Nanobody design against a SecDF P1 head subdomain

The binder covers a surface made mostly of beta strands, bordered by loops and a stretch of helix, where aromatic, polar and charged side chains lie close together. The target is a SecDF P1 head subdomain domain-containing protein from Rhodobacterales, and the sequence given may be just one domain of it.

Target sequence: MTIRAALFTLLWSTTALANEAATVLFVSGPSRQLNFAQGDVLELHLSESGGQAEVFVRLGEPARDALADLTRLSVGQVIDIGFCDHIFTSPVVHASIDSGTFVITGTTVQRAEALRALWHGRTGCDELAPEIFELEAR

Starting nanobody: QVKLEESGGGLVQAGGSLRLSCAASGRTFSIFMMGWFRQTPGKERELVAAIFDSDDFIHYADSVKGRFTISRDNAKSTVYLQMNSLKPEDTAVYYCAALRRGSDDWYWGPGTQVTVSS

This is the structural model for those sequences.
């Protein structure tokens, strides 16, 4: 009679954490929040205008369809867009986003660069300087 | 390597119209976005309008929404900016830009001057 079968299964719980992809970008609507991992974002590009940044985003499947559904249900309402648990814009949805392509405006260059570094896997949310989330666009 | 060349700039009275063209030539790569930026002396360049390759998605800056229309003719590799109801604040050098798909490679034209007199 051996009672040792239970001890070797305790190490398996750590592999479940390794399967969770880190959220790069979230979109939160009235009914739910979508979390996009690195693999959900196919294109992420920056430009600068007047001390602010634009972030050009294209999503792949299934994230593209999820965003289309969320925005369709959110027409005429505010959604929150952010990363690392910080909201950095809250636009009104004027129409569904069916293409998976959108532009984030009204953010700082520092936040946009941090988001791109996060997307490339060059940093993590815990590694970012907290003050980038305190800067105003300009 | 792609080359961009703007045309259609000039002097116009407030309330007038201009149409800018941007022809793309040379070695071709997949484009994610083409668009128009503008710059006044002593200020940073700003995005005016963008058209995306995959679904003809279009983005306008708030300052030009309803007055400017971006379009393209893929057969001519040309992007257009129709500028209506022009204001003195629209006076700038207008640059055509292209963004390569899958990279951060930006390509810029030499710019065309638009001057709106009051």
């Amino acid at each position: 009679m051996t009672i040792r079968a239970a001890l070797f299964t305790l190490l398996w719980s750590t592999t479940a954490l390794a399967n969770e992809a880190a959220t790069v970008l979230f979109v939160s609507g009235p009914s739910r929040q979508l979390n996009f991992a690195q693999g959900d974002v196919l294109e992420l590009h920056l430009s600068e205008s007047g001390g602010q940044a634009e972030v050009f985003v294209r999503l792949g499947e299934p994230a593209r369809d999820a965003l289309a559904d969320l925005t369709r249900l959110s027409v005429g309402q505010v959604i929150d867009i952010g990363f690392c648990d910080h909201i950095f814009t809250s636009p009104v949805v004027h129409a569904s986003i069916d293409s998976g392509t959108f532009v984030i405006t009204g953010t700082t260059v520092q936040r946009a660069e941090a988001l791109r570094a996060l997307w490339h896997g060059r940093t993590g949310c815990d590694e970012l300087a907290p003050e980038i989330f305190e800067l105003e666009a300009r | 390597q792609v080359k961009l060349e703007e045309s259609g700039g000039g002097l116009v009275q407030a309330g007038g119209s201009l149409r800018l063209s941007c022809a793309a030539s040379g070695r071709t790569f997949s484009i994610f976005m083409m668009g128009w930026f503008r710059q006044t002396p002593g200020k940073e360049r700003e995005l005016v309008a963008a058209i995306f390759d995959s679904d003809d998605f279009i983005h306008y800056a708030d300052s030009v929404k309803g007055r400017f229309t971006i379009s393209r003719d893929n057969a001519k590799s040309t992007v257009y900016l129709q500028m209506n109801s022009l204001k003195p604040e629209d006076t700038a050098v207008y640059y055509c830009a292209a963004l390569r798909r899958g990279s951060d490679d930006w390509y810029w034209g030499p710019g065309t001057q638009v001057t709106v007199s009051s």

Residues are numbered sequentially along each chain, not by an antibody scheme. However plausible they look, all structures and outcomes here are computed, not measured. Each mutant is made from, and compared with, the baseline, meaning the best design so far.

Should the swaps F52->V + G102->P + D104->E be made in the binder, recognition of the target is predicted to deteriorate. In the baseline, F52 of CDR2 rests against target F56, T101 and V103. In CDR3, the G102 backbone hydrogen-bonds to target E43, while D104 bonds to target H45 and forms a salt bridge with R116. The mutant cannot be placed reliably, and no single swap can be blamed.

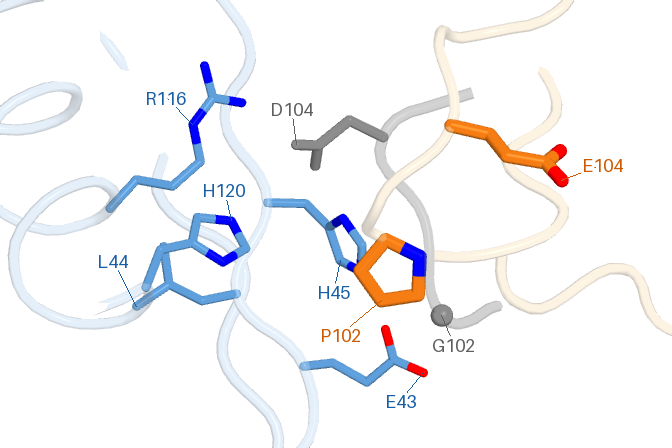
G102->P and D104->E are laid onto the baseline pose near target E43, H45 and R116, with old side chains gray, new ones orange and target residues blue. These views use one predicted model apiece and draw its polar contacts as dashes; the description keeps to bonds found in a majority of the models.

What F32->I + F57->Q + L99->G produces is weaker predicted binding. Binder F32, in CDR1, normally lies against target E43, H45, F56 and R58. Binder F57, in CDR2, meets target T101 and F102, and binder L99, in CDR3, meets target H45. Removing so much nonpolar surface may be the cost, though the mutant's pose is too uncertain to tell.

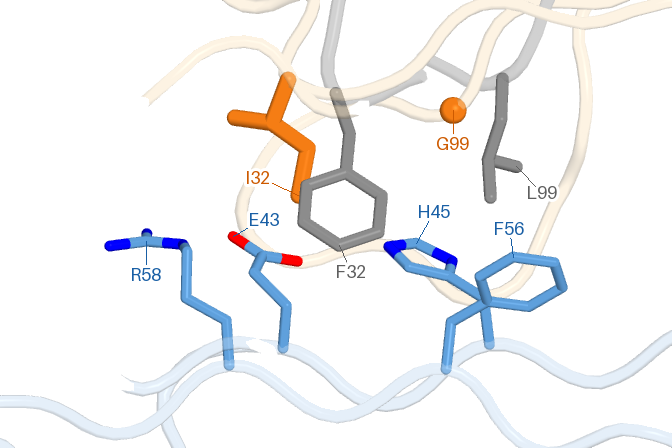
F32->I and L99->G appear with target E43, H45, F56 and R58.

When F32->I + G102->T is applied, predicted binding stays about the same, and the baseline stands. Binder I32 reaches only target H45, T102 has no lasting contact, and D104 loses its hydrogen bond to H45. Gains elsewhere may compensate: binder A50 meets target F56, and binder W106 bonds to the backbone of target L46.

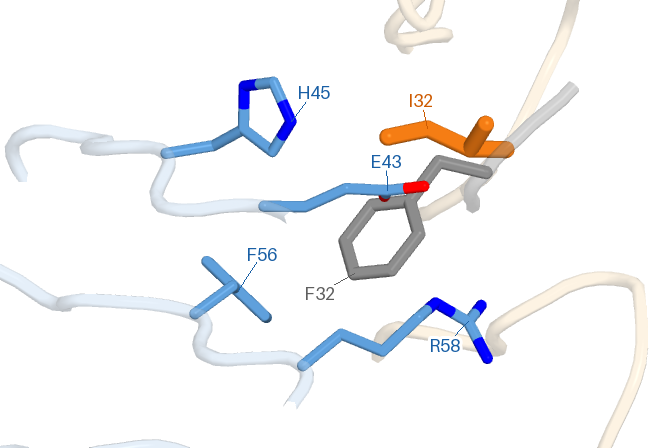
F32->I is drawn beside target E43, H45, F56 and R58.

If S54->G + R100->I + R101->Y is made, binding is expected to be far better. Binder R101, in CDR3, forms a salt bridge with target E43 but also sits near the positive target R58. Tyrosine lies against E43 without a charge, so relief of repulsion is a plausible reason. Binder positions 54 and 100 have little contact before or after, although their contributions cannot be separated out.

Elsewhere, the binder D53 backbone gains a hydrogen bond to target R58, and binder W106 gains one to the target L46 backbone. Binder F32 leaves target F56, and binder D104 loses its bond to target H45. All three swaps enter the baseline.

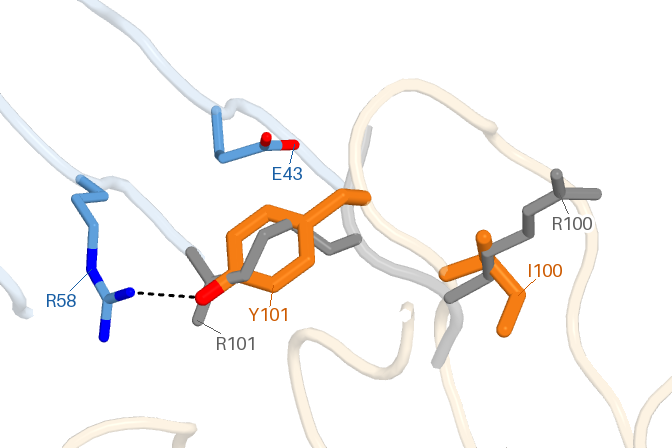
R101->Y and R100->I are shown with target E43 and R58.

Should F52->T + H59->L + W106->F be made, modelled recognition deteriorates sharply. In CDR3, F106 still touches target S47 and F56, but it lacks the indole NH that bonds to the target L46 backbone. In CDR2, T52 keeps target T101 and loses F56, while L59 adds target T105 to the existing V103 contact. The bond from binder D53 to target R58 also goes, amid other shifts, so there are several possible causes.

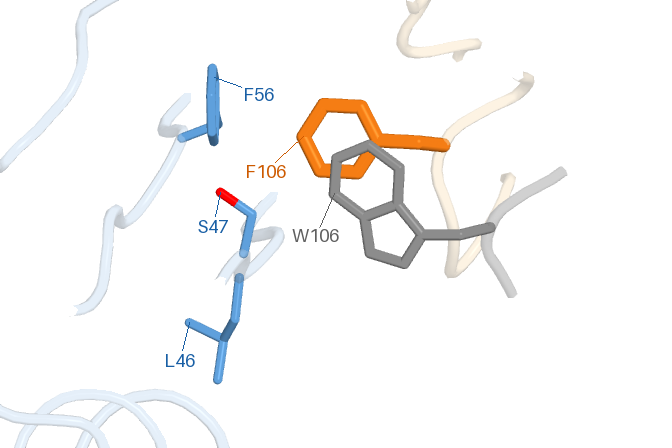
W106->F appears beside target L46, S47 and F56.

What F57->L produces is weaker binding in the model. The binder's phenylalanine spans target T101, F102 and V103, whereas leucine reaches only T101. Binder F52 picks up V103, apparently without making up the difference. This single swap suggests that a flat ring covers the strand better than a smaller, branched side chain.

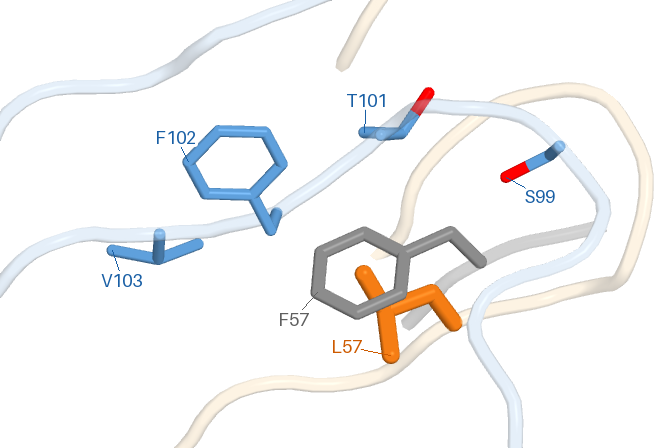
F57->L is drawn with target S99, T101, F102 and V103.

When Y101->F + W106->Y is applied, binding is predicted to weaken greatly. Both positions stay aromatic, but the ring against target E43 loses its hydroxyl, and the indole that bonds to target L46 is replaced. No dependable pose emerges to show which change matters more.

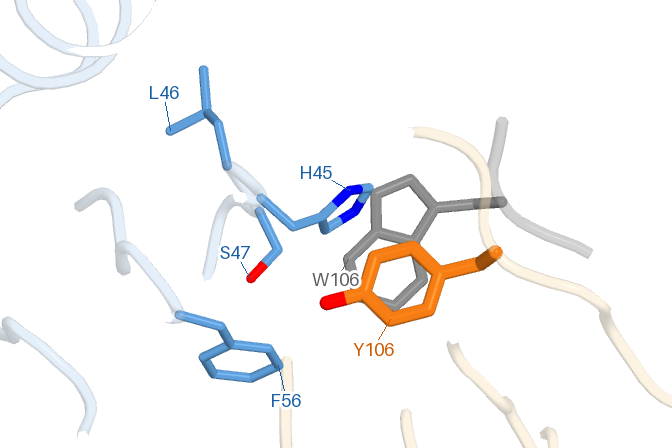
W106->Y is shown among target H45, L46, S47 and F56.

If F57->V + L99->W + D104->E is made, binding is expected to be far poorer. These swaps shrink the side chain on target T101, F102 and V103, enlarge the one on H45, and lengthen the one on R116. Lost coverage and crowding are both conceivable, but the mutant has no trustworthy placement to confirm either.

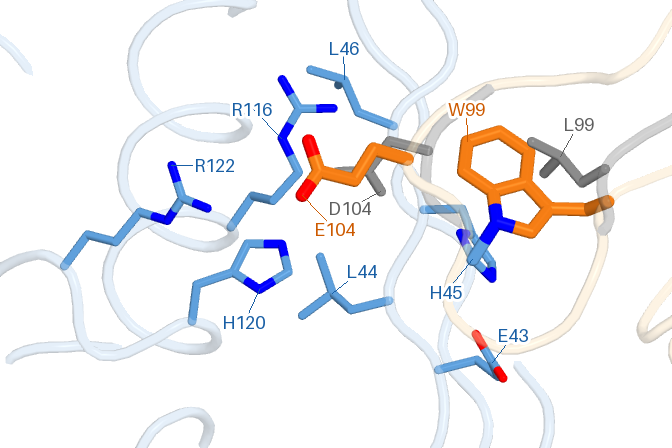
D104->E and L99->W appear with target residues including H45, R116 and H120.

Should S103->A be made, recognition is predicted to deteriorate. This CDR3 residue hydrogen-bonds to target H45 through its backbone, and alanine does the same, so the contacts do not explain the result. The serine hydroxyl might help shape the loop.

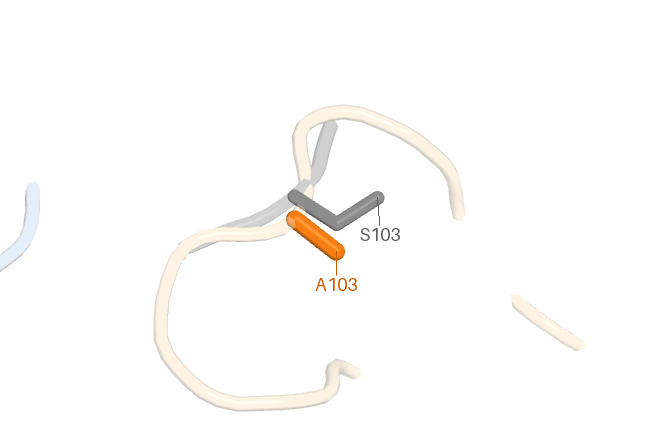
S103->A is shown with no target residue near enough to draw.

What F57->Y + D104->S produces is much weaker predicted binding. Binder Y57 keeps target T101 and F102 but trades V103 for I97. Binder S104 gives up target R116 and only grazes H45, and binder D53 loses its bond to target R58. Binder F52, L99 and Y101 all gain contacts, a reminder that new contacts need not mean a better fit. Either the added hydroxyl at 57 or the lost negative charge near R116 could be responsible.

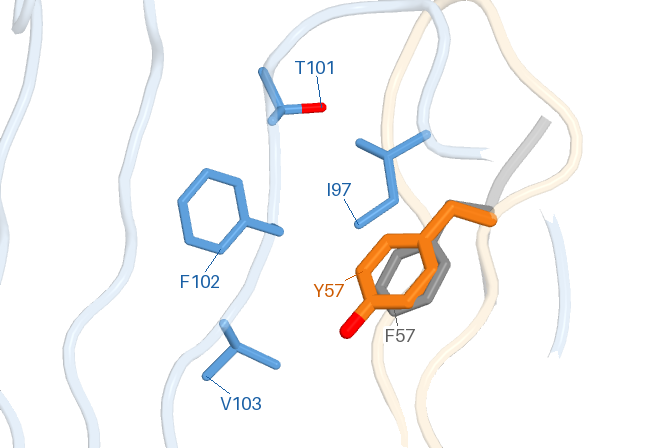
F57->Y is drawn near target I97, T101, F102 and V103, with the old binder laid onto the new pose.

When W106->R is applied, computed binding weakens. Arginine preserves the hydrogen bond to the target L46 backbone and the contact with S47, but loses target F56. A donor alone therefore seems insufficient here, and tryptophan probably also serves through its broad, uncharged ring.

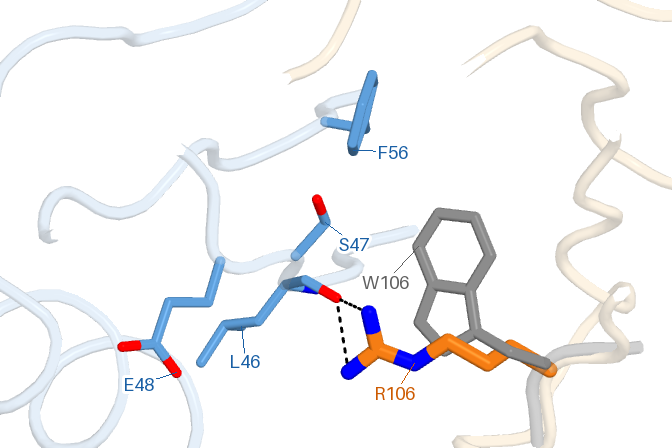
W106->R appears with target L46, S47, E48 and F56.

If G102->Q is made, binding is expected to be better. Glycine offers only a backbone hydrogen bond to target E43. Glutamine keeps it and adds side-chain bonds to E43 and to the backbone of target L42. An amide can both donate and accept hydrogen bonds, which likely suits this polar stretch of strand. Q102 joins the baseline.

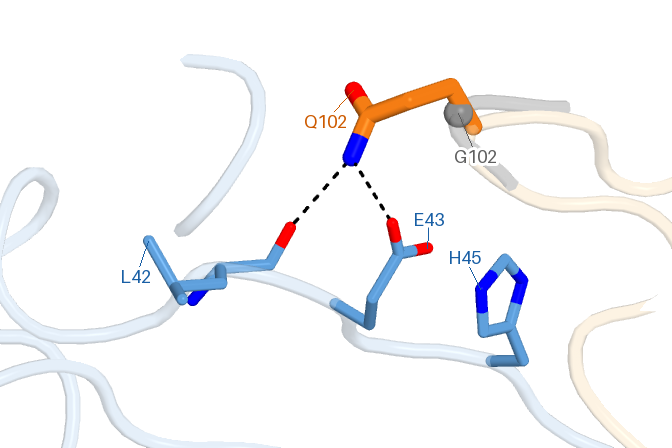
G102->Q is shown beside target L42, E43 and H45.

Should F52->V + L99->T be made, recognition is predicted to improve. Binder T99 touches target H45 as leucine does, and adds a hydrogen bond to it. Binder V52 keeps target T101 but leaves target F56, which binder A50 and F57 now contact, and binder D55 gains a bond to target S99. The gains apparently outweigh the lost bonds from binder Y101 and S103 to target R58 and H45 respectively, and the lost contact between binder W106 and target F56. Both swaps are carried forward.

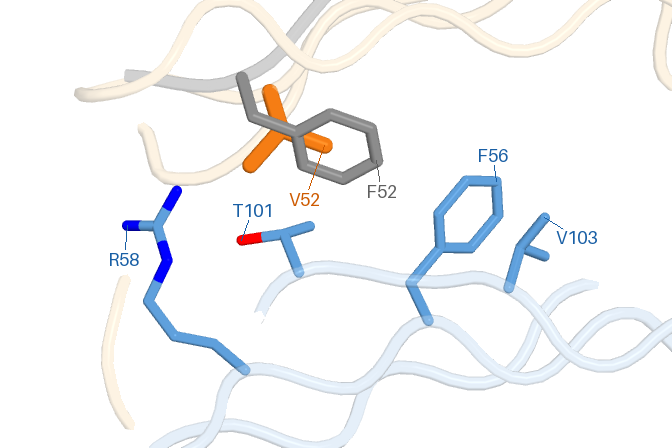
F52->V is drawn with target F56, R58, T101 and V103.

What D55->V + F57->D + Q102->A produces is far weaker modelled binding. Binder D55, in CDR2, forms a salt bridge with target R58 and hydrogen bonds with S99 and T101, which a valine side chain cannot do. The other swaps put a charge where a ring covered target F56 and V103, and remove the amide serving target L42 and E43. Any of these could hurt, and the new pose is unresolved.

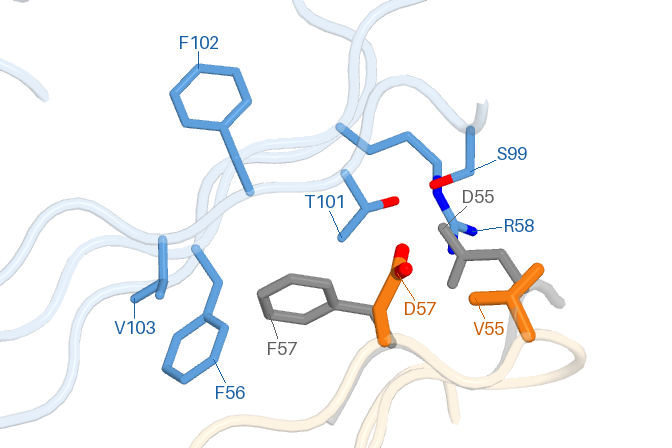
F57->D and D55->V are laid onto the baseline pose near target F56, R58, S99, T101 and V103.

When T99->L is applied, binding is expected to weaken. Restoring leucine keeps the contact with target H45 but removes the side-chain hydrogen bond, and the return of binder S103's backbone bond to H45 does not make up for it. Because binder V52 stays in place, this reversal isolates a benefit of threonine, probably its hydroxyl.

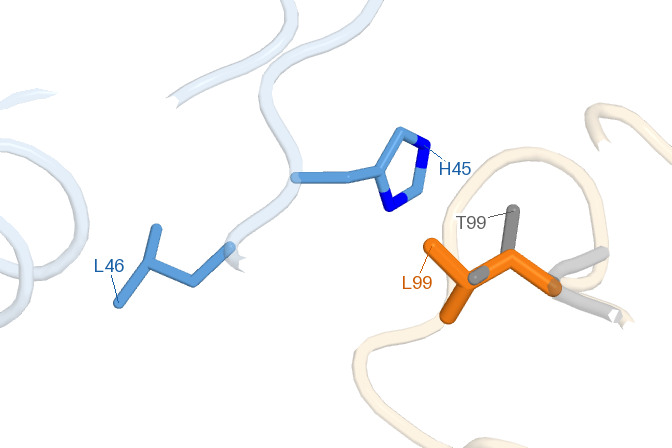
T99->L appears beside target H45 and L46.

If F57->W is made, predicted binding is far poorer. Tryptophan touches target F56, T101, F102 and V103 just as phenylalanine does. Around it, however, binder A50 loses target F56, binder V52 loses target T101, and binder D55 loses its bond to target S99, although binder S103 regains its bond to target H45. The larger ring may displace its CDR2 neighbours.

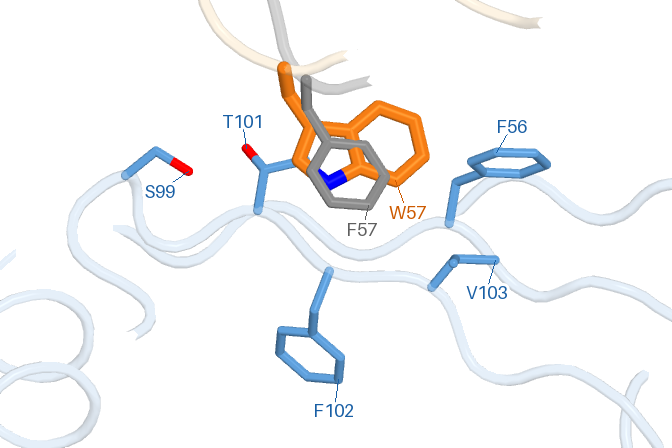
F57->W is shown with target F56, S99, T101, F102 and V103.

The best design overall carries F52->V + S54->G + L99->T + R100->I + R101->Y + G102->Q, and it is predicted to bind far better than the starting nanobody, with a confidently modelled interface.

Final sequence: QVKLEESGGGLVQAGGSLRLSCAASGRTFSIFMMGWFRQTPGKERELVAAIVDGDDFIHYADSVKGRFTISRDNAKSTVYLQMNSLKPEDTAVYYCAATIYQSDDWYWGPGTQVTVSS

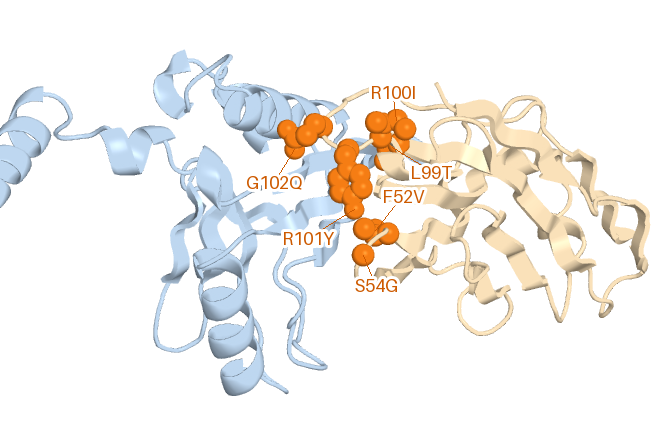
The whole final complex is shown with the target pale blue, the binder pale orange and the side chains that differ from the start as orange spheres.

Along the target strand from L42 to S47, the predictions favor neutral CDR3 side chains that can hydrogen-bond: threonine at binder 99 for target H45, glutamine at 102 for target L42 and E43, and tryptophan at 106 for target L46 and S47. Single swaps support each of these, as well as serine at 103. Tyrosine at 101, against target E43, and aspartate at 104, beside target R116 and H120, are supported only by combined swaps.

Over target F56 and T101 to V103, they favor phenylalanine at binder 57, with valine accepted at 52 and, less certainly, aspartate at 55 to pair with target R58. Binder F32, M33 and H59 add nearby contacts, while framework residues F37, E44, R45 and L47 extend the interface around the target loop at G50.

The predictions argue against either shrinking or enlarging binder F57, replacing W106, or removing the polar groups at 99, 102 and 103. More tentatively, they discourage a positive charge at binder 101, close to target R58.